The target is a molecular chaperone from Bacilli. The site is a mostly helical surface where hydrophobic patches lie among glutamines and acidic residues, and the binder is a nanobody of 123 residues.

Target sequence: MKINITKLGLRKKSAEVKTTVGVVEKAQNLQIQLLKSDAVDFTNDDPLAVLETQKKMVQGLLQFMIDIFKLSDKEVEKIKSTLDFTDFQNFMAYVLFRFQGMSDEDWETVTKQQTEESADPKESN

Starting nanobody: EVQLVESGGGLVQPGGSLRLSCAASGFTLRLLPMSWVRQAPGKGLEWIGRIAFGDLTVYNPSLESLVTISRDNSKNTLYLQMNSLRAEDTATYYCARPRDPFNLVSGGALRYWGQGTTVTVSS

Modelled complex:
Amino acid sequence: MKINITKLGLRKKSAEVKTTVGVVEKAQNLQIQLLKSDAVDFTNDDPLAVLETQKKMVQGLLQFMIDIFKLSDKEVEKIKSTLDFTDFQNFMAYVLFRFQGMSDEDWETVTKQQTEESADPKESN
Amino acid sequence: EVQLVESGGGLVQPGGSLRLSCAASGFTLRLLPMSWVRQAPGKGLEWIGRIAFGDLTVYNPSLESLVTISRDNSKNTLYLQMNSLRAEDTATYYCARPRDPFNLVSGGALRYWGQGTTVTVSS
């Protein structure tokens, strides 16, 4: 699977990722972790528990990125020091979206819709 | 305009099964994560589960054996299948969607909610 990595600010603009059983398993485990975060955020019983969950998710997203793109320590330090956190989250959302079998065209559709919702937000409920 | 409309609630006997529907409009359902949430009378909100972009599902562990979330992308409709229902499953059931599904770390606060559909489990 070919993934656009231009946002990482590295020399390569794309990465070929083999969808081996091990890589797919890592992607599924991360996605399950992310989906479970709704339970913690939804309760909002303890702000420290929320922050600890968020920290673990950042670490998990970063480790997944390192593993699938086989990043060196030098590349990781460059990314950590130069990539804006919002851009990091959007990039990882794109990566996980592709791992679920969605196309680049699907991603363009979702990002266009999100931009339109942000530009003309409407109250729900 | 994003809209969610739940349906399929009603009276069901203990041990029974029920499938709830959530008709979505204003966005493409298959491209976004969706959640089911319920509220029993006089209680707080309880998260049931979430379906991700590619139909990967995660459930509240206490409900996992009783529920299944699915969707029909051709109808832009989300489903909640409930089995072996008990009196404690009496609640108003909501489908919900985050406003920003790309905010992975903050869990995507649920901002778009339907009006809910009521399930009553009673002999």

Residues are numbered sequentially along each chain, not by an antibody scheme. Every structure and outcome here is a computed estimate, and none has been measured. Each round makes one change to the template, the best nanobody so far.

## Round 1: L32Y

What does L32Y do in CDR1, where the leucine only grazes the target's V110 and Q113?

It scores above the starting design and becomes the template. The tyrosine rests against both residues and reaches target Q114 with a hydrogen bond. That polar link may explain the gain, despite small losses of contact nearby.

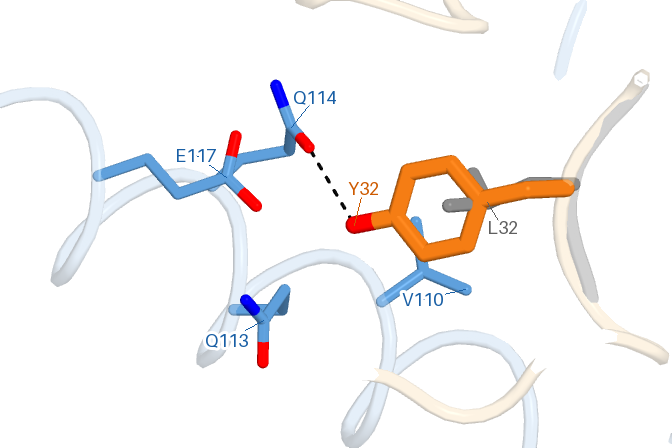
L32Y near target V110, Q113, Q114 and E117, with the old side chain gray, the new one orange and target residues blue. Throughout, dashed lines are the polar contacts of just the one model drawn; the text follows the consensus of the predictions, so the two can differ.

## Round 2: Y32N

How does Y32N fare, given that the tyrosine lies against target V110, Q113 and Q114?

The variant scores about level with the template, so Y32 stays. Asparagine gives up the packing but hydrogen-bonds to target Q113. This suggests that a bond to one of the glutamines matters more here than a large ring.

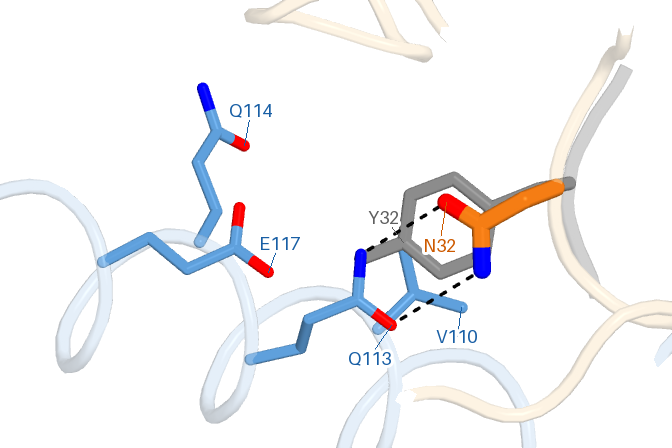
Y32N beside target V110, Q113, Q114 and E117.

## Round 3: G107H

In CDR3, G107 hardly meets target D41. What happens when G107H gives it a side chain?

The result is roughly a tie, and glycine is kept. Histidine packs against and hydrogen-bonds to target S37, D38 and D41. These bonds may only repay the cost of taking polar groups out of water.

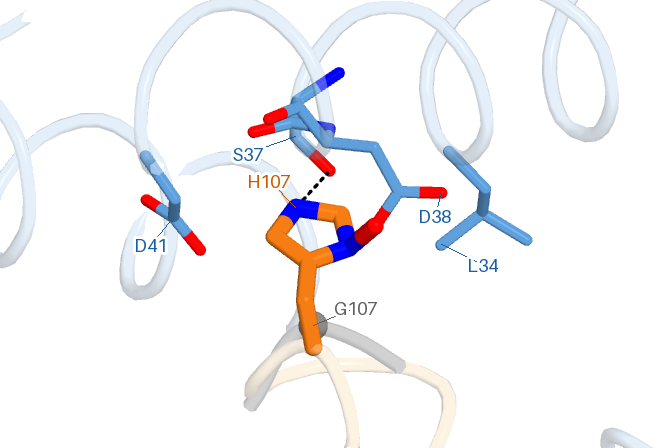
G107H with target L34, S37, D38 and D41.

## Round 4: F27S

What follows from F27S, which removes a CDR1 ring that leans on target Q113?

This design scores below the template. Serine scarcely reaches Q113, and the binder's Y32 and R99 lose their hydrogen bonds to target Q114. The phenylalanine probably helps hold the loop in shape as well as touching the target.

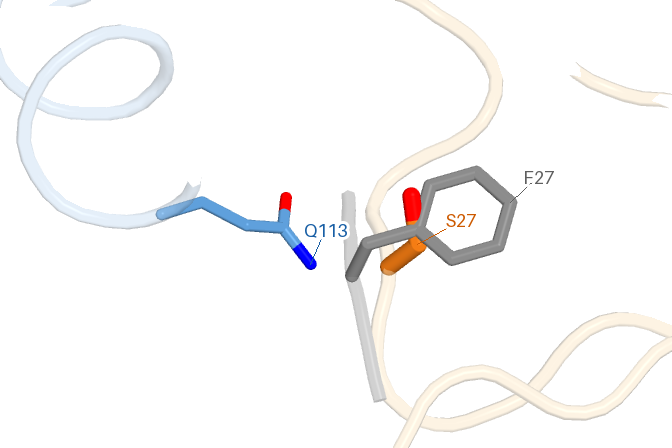
F27S next to target Q113.

## Round 5: L31I

CDR1's L31 sits among target F97, D106, T109 and V110. How does its isomer compare in L31I?

It scores far below the template, and leucine remains. The prediction finds no reliable placement for this nanobody, so there are no new contacts to read. Isoleucine branches closer to the backbone, which may suit neither the pocket nor the loop.

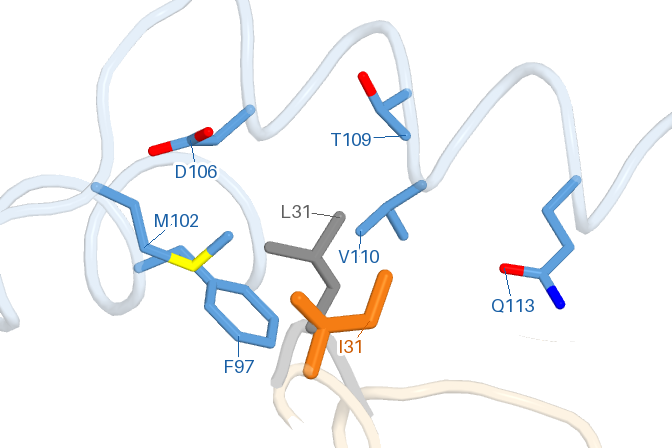
L31I with target F97, M102, D106, T109, V110 and Q113.

## Round 6: R111L

What is the effect of R111L, where the CDR3 arginine bonds to the backbone of target E123 and touches S124?

The two designs score about alike, and R111 stays. Leucine finds no lasting partner on the target. The arginine's contacts, near the end of the target chain, appear to be worth little in this template.

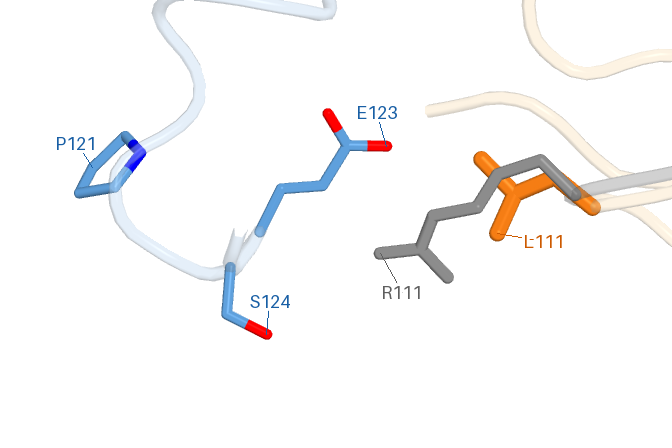
R111L near target P121, E123 and S124.

## Round 7: F53P

In CDR2, F53 presses against target F97, Q100 and M102. What comes of F53P?

The change scores far above the template and is carried forward. Proline touches the same residues, so the contacts do not explain the gain. Its ring restricts the backbone and may steady CDR2 in a fitting shape while still offering a nonpolar surface.

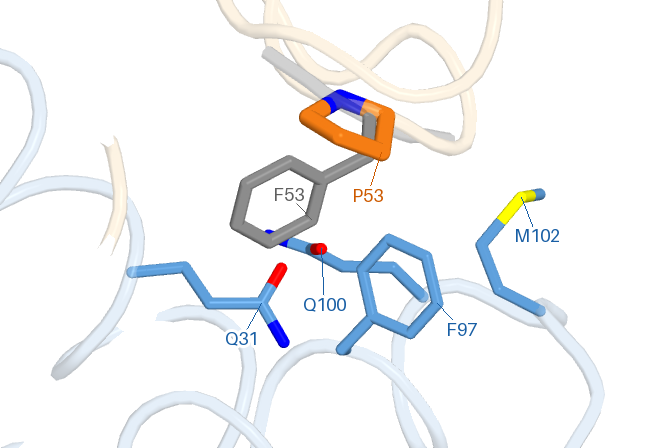
F53P among target Q31, F97, Q100 and M102.

## Round 8: Y112H

Where does Y112H land, when the CDR3 tyrosine both packs against and hydrogen-bonds to target E117 and E123?

It scores on a par with the template, which keeps Y112. Histidine retains only a faint contact with E117, suggesting that the tyrosine's bonds to these glutamates add little.

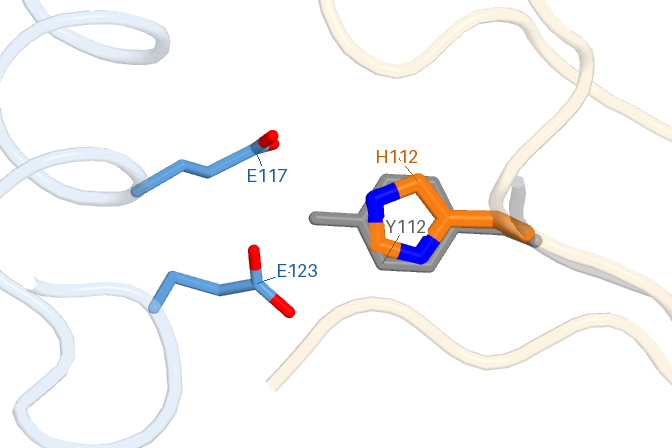
Y112H beside target E117 and E123.

## Round 9: P53N

What if P53N replaces the CDR2 proline lying against target F97, Q100 and M102?

The variant scores far below the template. Asparagine hydrogen-bonds to Q100 but leaves F97 and M102, and the binder's L31 also loses target F97. A polar, more flexible residue probably forfeits both the hydrophobic fit and the restraint that proline supplies.

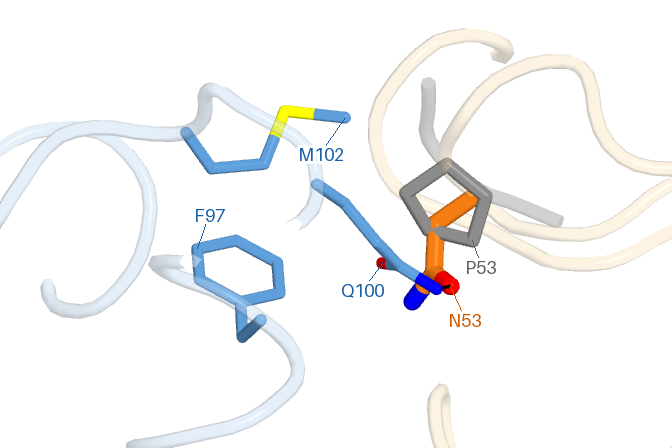
P53N with target F97, Q100 and M102.

## Round 10: D100A

CDR3's D100 just brushes target Q114. How does the design respond to D100A?

It scores much as before, and the aspartate is retained. Alanine is equally marginal at Q114, while the binder's P101 shifts from that residue to target V110. The negative charge seems to matter little.

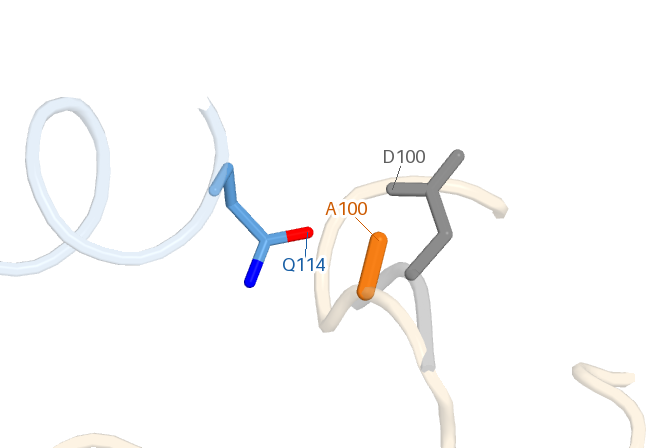
D100A next to target Q114.

## Round 11: V105I

What does V105I do to a CDR3 position that nestles against target Q54, V58 and Q89?

The design scores about even with the template, so valine stays. Isoleucine preserves those contacts and the backbone hydrogen bond to Q89, and also reaches target M57. There is apparently room for an extra carbon but little reward for it.

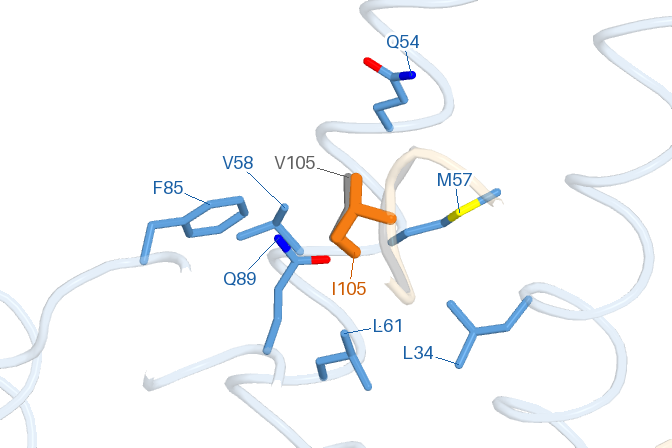
V105I among target Q54, M57, V58, F85 and Q89.

## Round 12: L56K

L56 in CDR2 covers target Q31, I32 and L35. How does L56K turn out?

Lysine scores below leucine and is dropped. It only skims target Q28 and L35, and farther away the binder's W113 loses target F42. A charged side chain is probably a poor match for this largely nonpolar helix face.

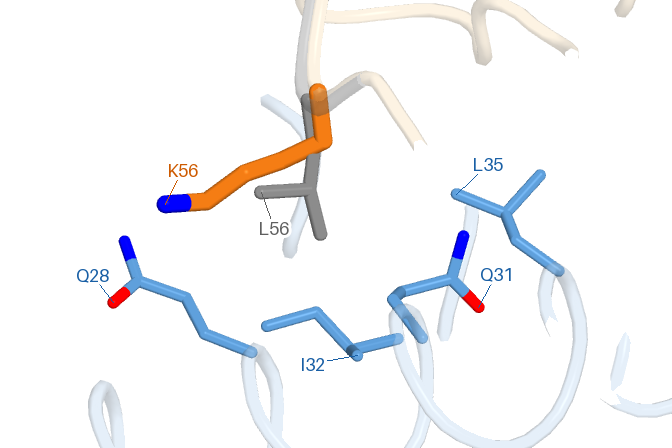
L56K near target Q28, Q31, I32 and L35.

## Round 13: L110I

What happens with L110I, where the CDR3 leucine rests on target F42?

Neither version scores clearly above the other, and the template stands. Isoleucine makes no consistent target contact. The touch on F42 seems dispensable, perhaps because framework residues also surround that ring.

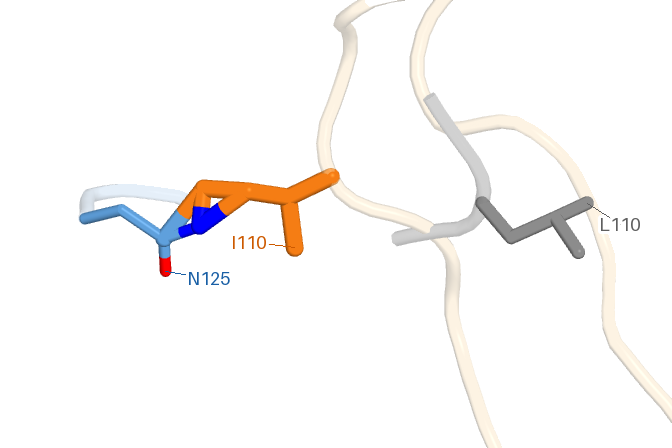
L110I near target N125, with the old binder laid onto the new pose.

## Round 14: S35Y

The binder's S35, in CDR1, hydrogen-bonds to target D38. What does S35Y bring?

It scores below the template, so serine remains. Tyrosine also bonds to D38, while the binder's W47 gains target T43 and its P53 loses target M102. The contacts give no clear cause, though the bulkier ring may nudge the interface out of position.

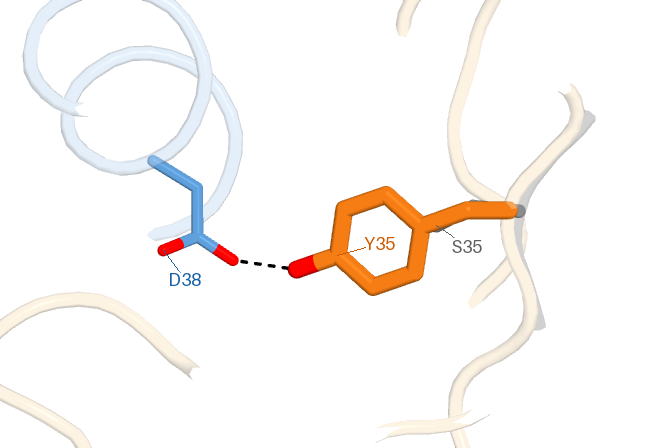
S35Y beside target D38.

## Round 15: L110K

How does L110K fare, putting a charge in place of the CDR3 leucine that touches target F42?

This change scores above the template and is adopted. Lysine has no stable target contact itself, but the binder's R111 gains a salt bridge to target D38 and packs against D41, and the binder's G108 backbone bonds to D41. Binder Y32 and Y112 lose some packing. Since isoleucine also leaves F42 without a gain, the benefit may come from CDR3 rearranging toward the acidic patch.

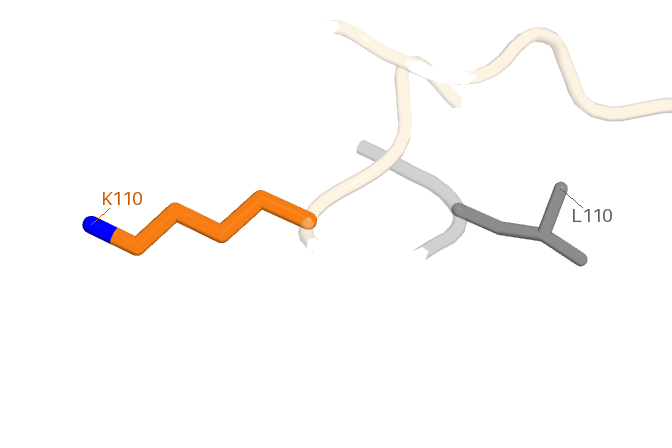
L110K, with the old binder laid onto the new pose and no target residue close enough to draw.

## The resulting design

The best design of the series carries L32Y, F53P and L110K. It scores far above the start, and its interface is predicted with confidence.

Final nanobody: EVQLVESGGGLVQPGGSLRLSCAASGFTLRLYPMSWVRQAPGKGLEWIGRIAPGDLTVYNPSLESLVTISRDNSKNTLYLQMNSLRAEDTATYYCARPRDPFNLVSGGAKRYWGQGTTVTVSS

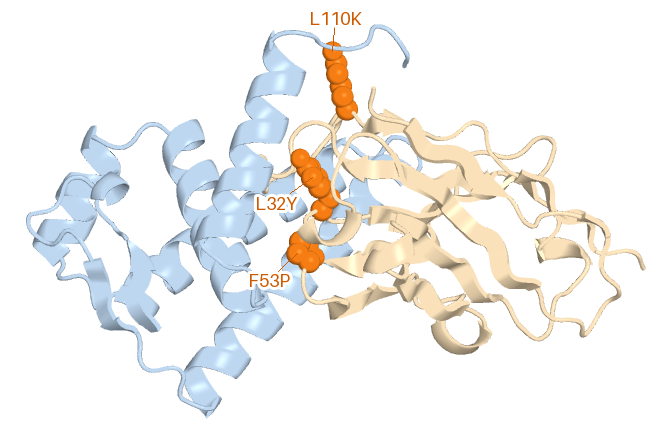
The whole final complex, with the target pale blue, the binder pale orange and the side chains from L32Y, F53P and L110K as orange spheres.

## What does this target want from a binder?

The predictions favor closely fitted nonpolar side chains on the target's hydrophobic patches: leucine at binder position 31 and proline at 53 around target F97, and leucine at 56 against target I32 and L35. In CDR1 they also favor phenylalanine at 27, a small serine at 35, and a hydrogen-bonding residue at 32, either tyrosine or asparagine.

The rest of the modelled interface relies largely on the binder's F102, L104 and V105, which lie against the target's helices, and on framework V37, L45, W47 and W113, which enclose target F42. Of these only position 105 is varied, and it accepts valine or isoleucine. Lysine is preferred at binder position 110, with neighboring R111 then pairing with target D38 and D41.

The predictions argue most strongly against isoleucine at binder position 31 and asparagine at 53, and also against serine at 27, tyrosine at 35 and lysine at 56. Adding polar contacts at 107 or removing them at 112 makes little difference, so extra contacts alone are a poor guide to predicted binding.